# Reshaping a minibinder against a ribonuclease P protein

The binder covers a patch of the ribonuclease P protein component from a Planctomycetota bacterium, where a helix and an arginine-rich stretch flank a small sheet. The surface mixes tyrosines and valines with positive charges and exposed backbone.

Target sequence: MVTPQPHPRATLSRRQRIIRTGEFQAVYSARARAGDGRLVVYARPNGRADTRLGISVGRRCGGAVVRNRIKRLIREAFRQGRAALPHGHDIVVVALPGQYAYDDVRQRLGALVSEAIRRSRAAAERKADAGGEGP

Starting binder, 82 residues: DDDDEEKKEEYKKIAKFMFNELVETKKELKENGLTPTDSDVKEFLRNFDFDPDGGGSISDAISDFFESLAILIERVEARARQ

Backbone model:
Amino acid sequence: MVTPQPHPRATLSRRQRIIRTGEFQAVYSARARAGDGRLVVYARPNGRADTRLGISVGRRCGGAVVRNRIKRLIREAFRQGRAALPHGHDIVVVALPGQYAYDDVRQRLGALVSEAIRRSRAAAERKADAGGEGP
Amino acid sequence: DDDDEEKKEEYKKIAKFMFNELVETKKELKENGLTPTDSDVKEFLRNFDFDPDGGGSISDAISDFFESLAILIERVEARARQ
Repeated sequence: MVTPQPHPRATLSRRQRIIRTGEFQAVYSARARAGDGRLVVYARPNGRADTRLGISVGRRCGGAVVRNRIKRLIREAFRQGRAALPHGHDIVVVALPGQYAYDDVRQRLGALVSEAIRRSRAAAERKADAGGEGP
Repeated sequence: DDDDEEKKEEYKKIAKFMFNELVETKKELKENGLTPTDSDVKEFLRNFDFDPDGGGSISDAISDFFESLAILIERVEARARQ
């Protein structure tokens, strides 16, 4: 049975996108990143119900058509893998120059997000340890 | 007038953030025994274009910055393995 709702697969909602500059800065400043030579993924807990996605594709990846295709592949892979991801995180994906295939992105993205999340928790523990020296 | 001052202040904050990221990246590379060459730094600066007048949004500038930064790190690490 087909629901009469619009096509949610076409775009991510505003609640699922990282928009504000300060929110991007917070994700990068956590320094919790994982990379494999094709993608670099940053992660940070956001205190929200939804996990949000930001995508960074610079000019070295190609012209506008190529960059838009890369963004589309990453968005599709993120949507397909969202159920397996922890809730309440801001995820930023940085694409590096190279060839992009959907199945390859889909297989890589989940592992990179999981590793970035682990590193985010490790970084939080190091901050707590360093700050505990006071009287 | 107030809008102009707010935009200039946001621009300054982004520039400071990017500068701090460069400093922290350099420290991280040095801790791993890796030093970017003058050629690496020149290429990074040449690829980084922060022009609010005609070069796009702050979001685009951040994307180009982190793409260039990731490329720099990959080049330095790859050279060290050779």

The binder meets this patch mainly through its first and third helices. Every structure and outcome here is computed, and none is measured. Each mutant is compared with its parent, the best design up to that point, and substitutions always refer to the binder.

## F66M

F66, in the third helix, rests against the target's Y28. With methionine in its place, the design ranks far higher and becomes the parent.

M66 keeps that contact and also reaches the target's Y42 and V94. A flexible, unbranched side chain probably fits among these residues better than a rigid ring. Nearby, binder T25 and E28 gain contacts with target R31.

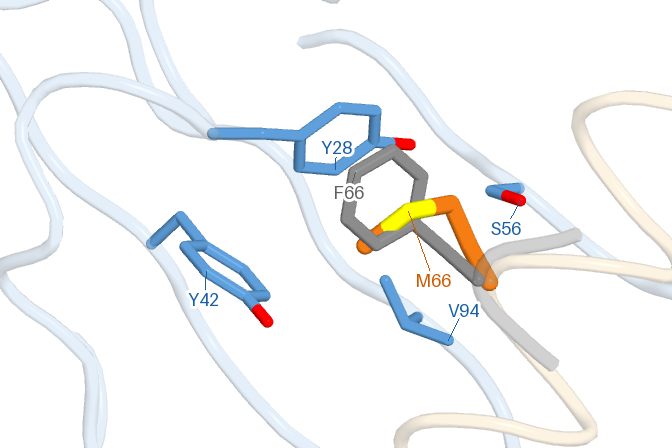
F66M beside target Y28, Y42, S56 and V94, with the old side chain gray, the new one orange and target residues blue. Throughout, dashed lines are the polar contacts of just the one model drawn; some don't hold up in repeat predictions, and the text doesn't count them.

## E21Q/I62L

E21, in the first helix, hydrogen-bonds to target S29 and forms a salt bridge with target R31. I62, in the third, only grazes target T21 and Q25. The pair ranks better, and both substitutions are carried forward.

Q21 holds R31 through a neutral hydrogen bond, while L62 settles against target T21 and Y28. Leucine's shape may suit that spot better, but the two effects cannot be separated.

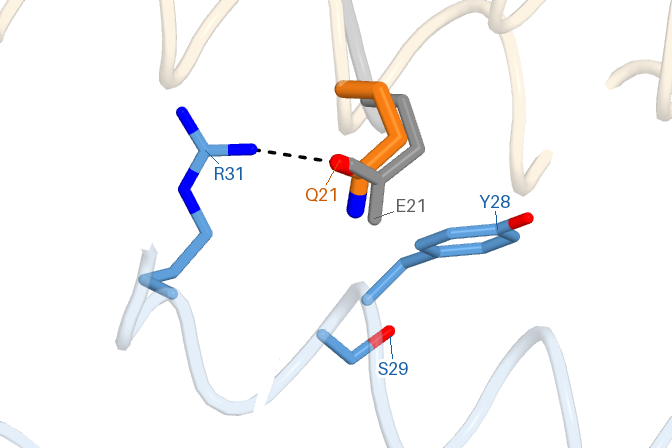
E21Q with target Y28, S29 and R31.

## N47D

N47, in the second helix, lies against target R60. Aspartate there is predicted to be harmless but no help, so the parent stays.

D47 adds a salt bridge to R60, while binder I71 loses touch with that arginine. The changes may offset each other, or water may compete too well for the charges.

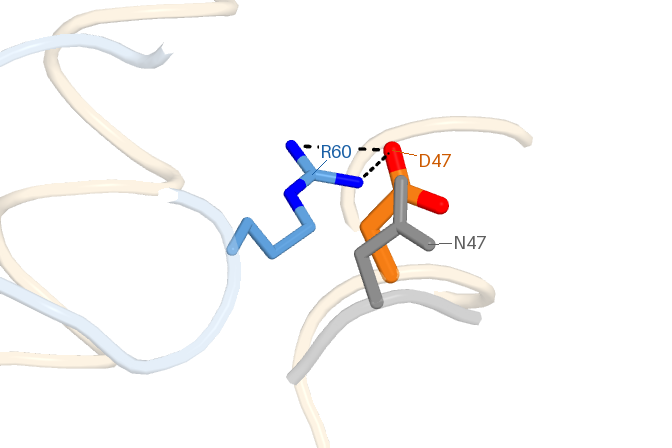
N47D next to target R60.

## S63N

S63 hydrogen-bonds to S56 in the target's sheet. The asparagine mutant ranks about level with the parent and is not kept.

N63 preserves the bond and adds some packing against S56. Either small polar side chain seems able to do this job.

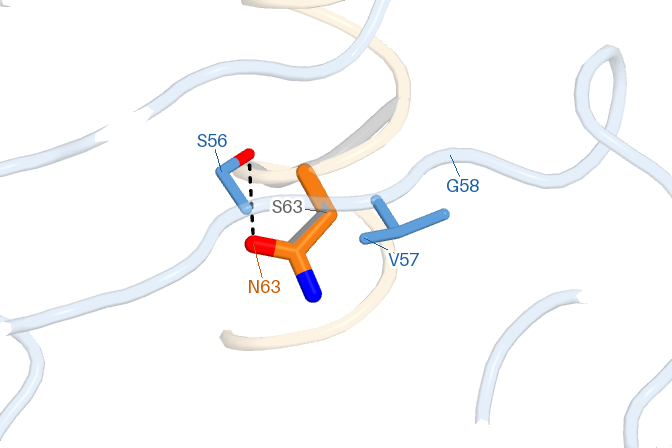
S63N with target S56, V57 and G58.

## M66K/E67V/I71Y/E74L

These substitutions run along the third helix. M66 touches target Y28, Y42 and V94, while E67 lies against target G58, R60 and P97 and hydrogen-bonds to the backbone of R60 and C61. I71 meets target R60 and P97, and E74 meets target G37. The mutant ranks far lower and is discarded.

The binder's placement is now too uncertain to read contacts from. Lysine brings charge to a hydrophobic site and valine cannot make glutamate's hydrogen bonds, both plausible costs, though neither is tested alone.

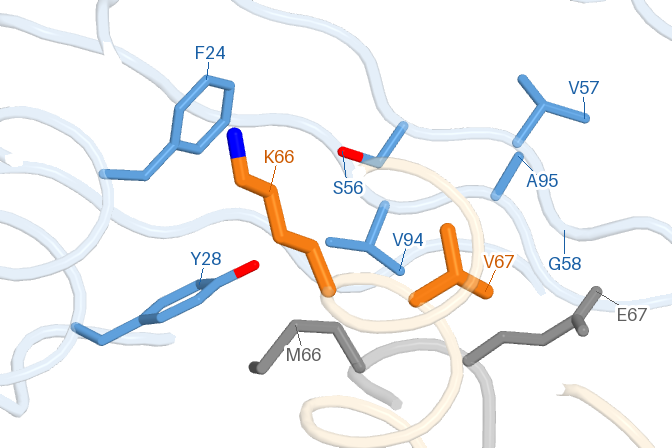
E67V and M66K among target F24, Y28, S56, G58 and V94.

## F17M

F17, in the first helix, leans on the target's Q25 and Y28. Methionine here is predicted to be very harmful, and phenylalanine stays.

M17 reaches Q25 but not Y28. Binder L62 also loses Y28, and contacts around target R31 rearrange. The ring probably helps organize the packing around the tyrosine, so the exchange that helps at position 66 does not transfer to this site.

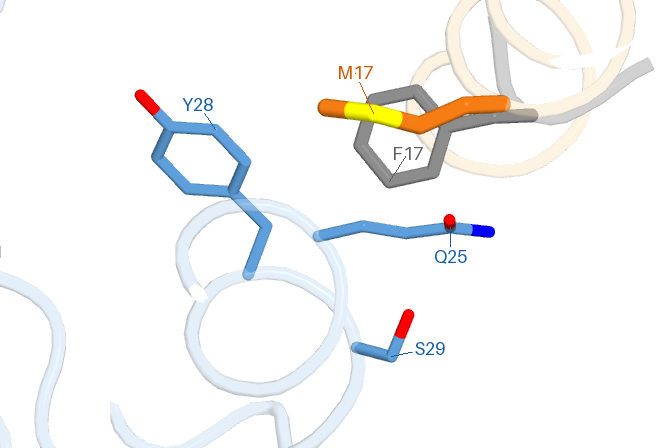
F17M facing target Q25, Y28 and S29.

## T25S

The binder's T25 hydrogen-bonds to target R31. Serine leaves the ranking essentially unchanged, and the parent is retained.

S25 makes the same bond, suggesting that threonine's methyl group is dispensable. Farther away, binder E74 gains contacts with target R33, G35 and G37, and binder A70 loses target L96, with no net effect.

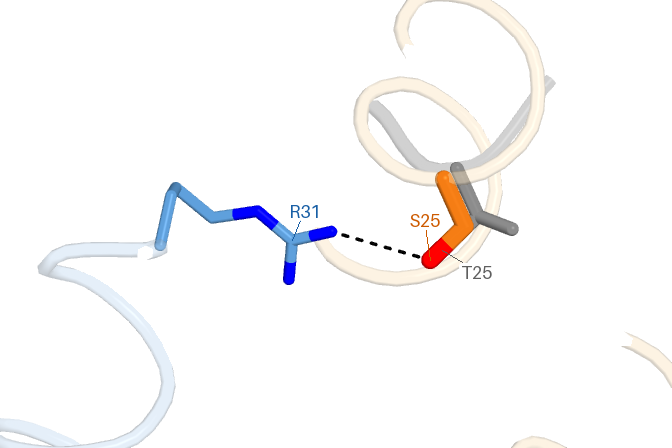
T25S beside target R31.

## F17L/D64N/A70L/E74D

Binder F17 touches target Q25 and Y28, and D64 lies against target R59, bonding to its backbone. A70 contacts target L96, and E74 contacts target G37. Together these substitutions rank worse, and the set is dropped.

N64 keeps the R59 contacts, and L70 reaches target V40 and V94 as binder M66 lets go of V94. The shorter D74 hardly reaches G37. L17 misses Y28, just as methionine does, which makes the lost ring a likely contributor.

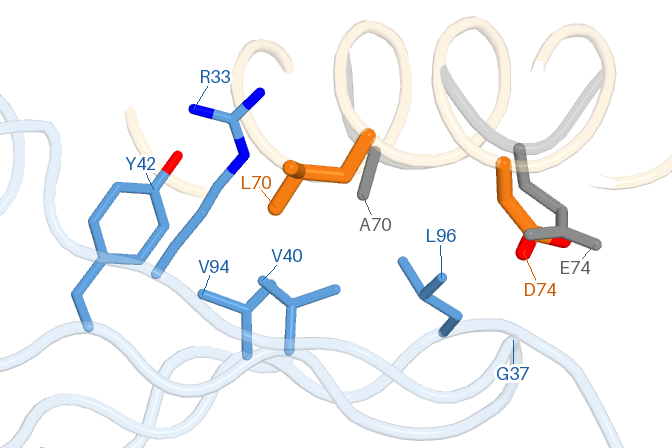
A70L and E74D near target R33, G37, V40, Y42, V94 and L96.

## T25S/S59M/A70L/I71S

Binder T25 bonds to target R31, and S59 only brushes target T21. A70 sits against target L96, and I71 against target R60 and P97. This combination ranks higher and becomes the parent.

M59 now packs against target T21 and F24, and L70 covers target V40, Y42 and V94, again as M66 gives up V94. S25 keeps its bond, and S71 makes only faint contact. Binder E67 shifts its backbone bonding from target R60 and C61 to G58, while binder E10 and E74 gain hydrogen bonds to target T21 and G37, respectively.

Since T25S alone is neutral, the added hydrophobic coverage is a reasonable explanation, although neither M59 nor L70 is isolated. A70L also appears in the previous mutant, so a losing set can contain a substitution that works in other company.

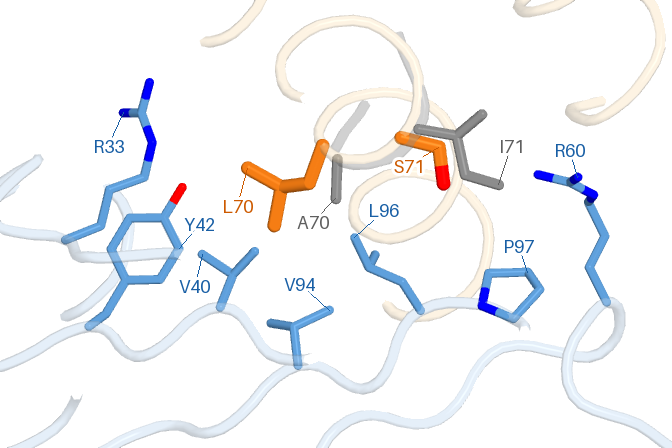
A70L and I71S with target V40, Y42, R60, V94, L96 and P97.

## I14Q/M66L

I14 rests on target Q25, and M66 spans target Y28 and Y42. The double mutant ranks lower, leaving the parent in place.

Q14 hydrogen-bonds to Q25, but L66 reaches only Y28, and binder E10 loses its bond to target T21. Like the original phenylalanine, leucine misses Y42. That may be the cost, though position 14 could share the blame.

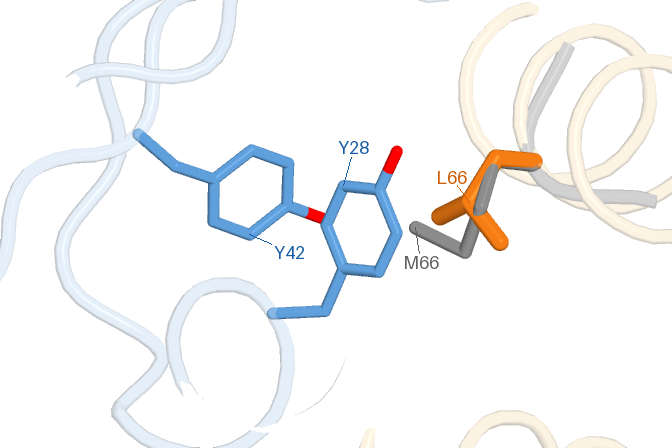
M66L beside target Y28 and Y42.

## I14T/M66W

The same positions change again, starting from I14 against target Q25 and M66 against the two tyrosines. This pair ranks far worse and is set aside.

T14 bonds to Q25, and W66 touches both tyrosines, even hydrogen-bonding to Y42. Reaching Y42 is therefore no guarantee. Binder E24, E28 and E67 lose contacts with target R31, R33 and G58, respectively, so the bulky ring may disturb how the helices sit. Threonine's share is unknown.

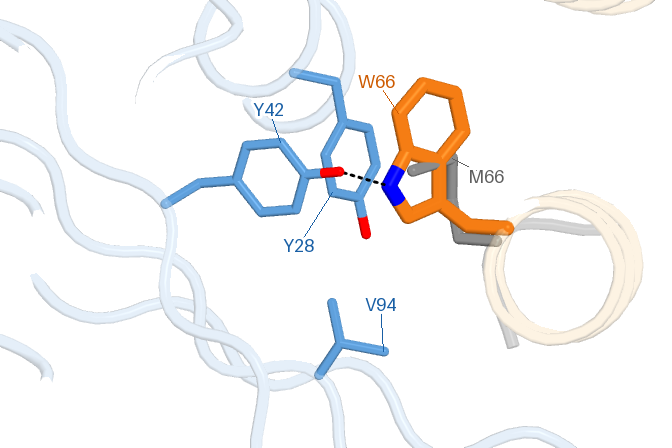
M66W with target Y28, Y42 and V94.

## K13N

K13, in the first helix, is barely within reach of target Q25. Asparagine makes no appreciable difference to the ranking and is not adopted.

N13 is just as peripheral. Binder I14 also loses its packing on Q25, which suggests that this contact contributes little.

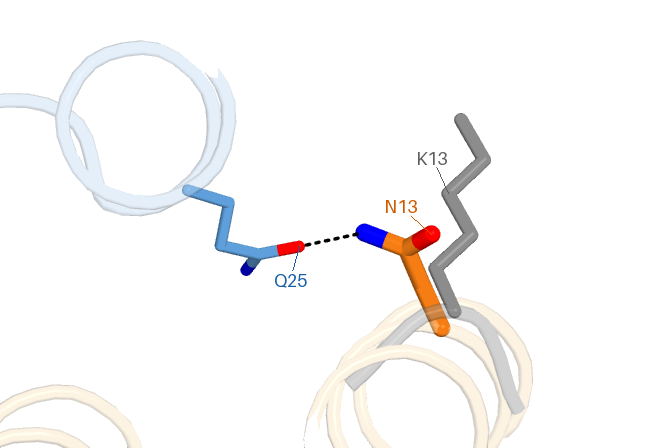
K13N near target Q25.

## S68A

S68 sits in the third helix without a consistent target contact. Alanine is predicted to be neutral, so serine remains.

A68 does not engage the target either. Binder E67 trades target G58 for L96, and E74 loses its bond to target G37, so some shifting of these contacts appears tolerable.

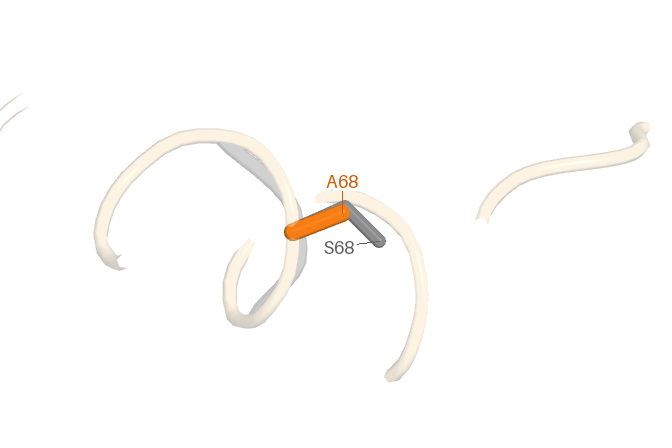
S68A, with no target residue close enough to draw.

## V41I

V41, in the second helix, has no lasting contact with the target. The isoleucine mutant ranks alongside the parent, which is kept.

I41 also stays off the interface. Binder E10 loses its bond to target T21 at no apparent cost, so that bond is probably minor.

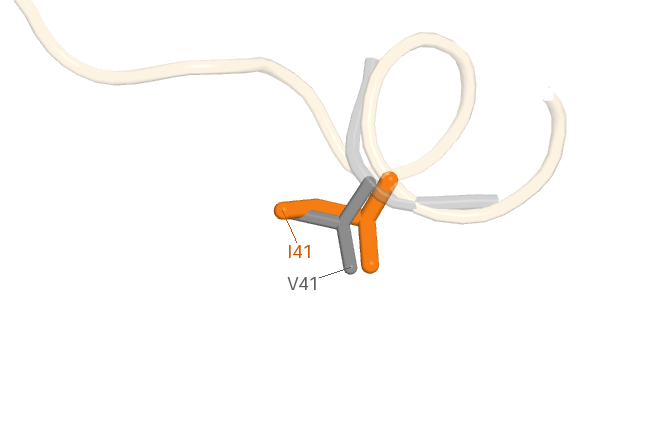
V41I, with no target residue near enough to show.

## K7R/K13N

Binder K7 makes no stable target contact, and K13 only skims target Q25. Changing both is predicted to be neither helpful nor harmful, and the parent stands.

R7 stays clear of the target and N13 remains marginal, consistent with the result for K13N alone.

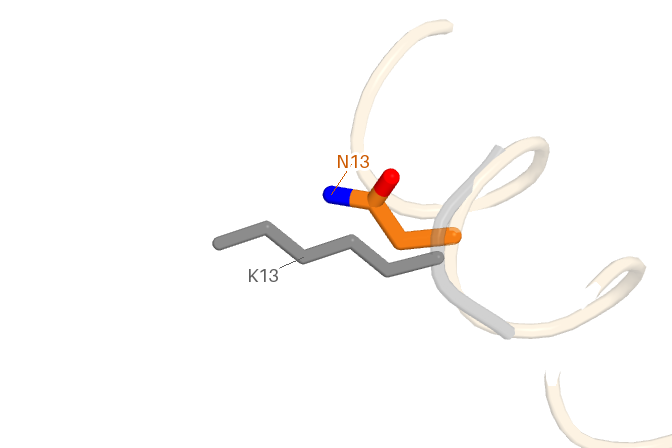
K13N, with no target residue in drawing range.

## I14A/D64K/E67P/S71G

Binder I14 touches target Q25, and D64 holds target R59 by a salt bridge and a backbone hydrogen bond. E67 bonds to target G58, forms a salt bridge with R60 and touches P97, while S71 grazes R60, L96 and P97. The mutant ranks lower and is not carried forward.

K64 puts a positive charge beside R59, and P67 touches G58 and V94 without glutamate's polar bonds. A14 and G71 make little contact, and binder S63 and M66 lose target S56 and Y42, respectively. Charge repulsion and the tendency of proline and glycine to destabilize helices could all contribute.

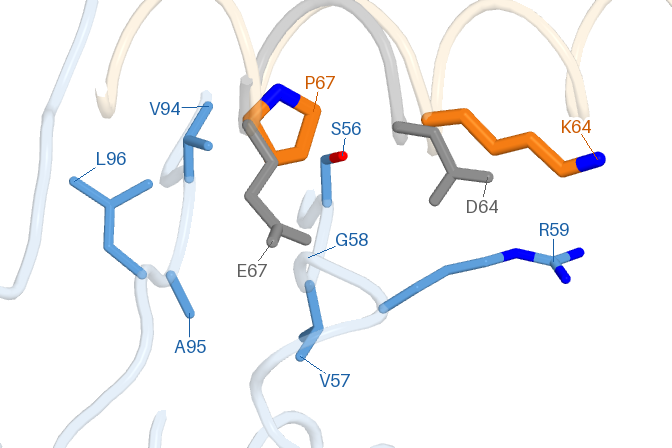
E67P and D64K near target S56, G58, R59, V94 and L96.

## What the predictions favor

The best design carries E21Q/T25S/S59M/I62L/F66M/A70L/I71S. It ranks far higher than the start, with a confidently predicted interface.

Its sequence: DDDDEEKKEEYKKIAKFMFNQLVESKKELKENGLTPTDSDVKEFLRNFDFDPDGGGSIMDALSDFMESLLSLIERVEARARQ

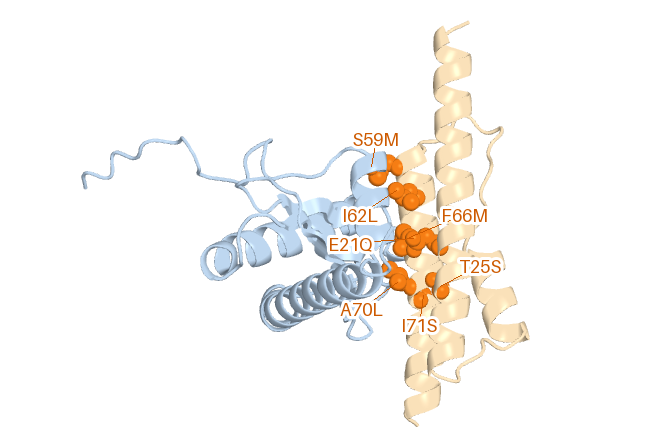
The final complex, with the target pale blue, the binder pale orange and side chains that differ from the start as orange spheres.

The predictions favor a hydrophobic center fitted around the target's Y28 and Y42. The clearest evidence supports phenylalanine at binder position 17 and methionine at 66, each compared in a single substitution. Binder M59, L62 and L70 extend this surface toward target T21, F24, V40 and V94, though their support comes from combined changes.

Around that center, the favored design offers polar and acidic groups. Binder Q21, S25 and E28 engage target R31, with E28 also reaching R33. Binder D64 and E67 pair with target R59 and R60 and the nearby backbone, and E74 reaches target G37. Position 63 accepts serine or asparagine opposite target S56, while the changes tried at binder positions 7, 13, 41, 47 and 68 matter little.

The predictions argue against giving up the ring at 17. More tentatively, they disfavor lysine, leucine or tryptophan at 66, a positive charge at 64, and valine or proline at 67. An extra salt bridge or hydrogen bond is not enough to raise the ranking, and a close fit around the target's tyrosines appears to count for more.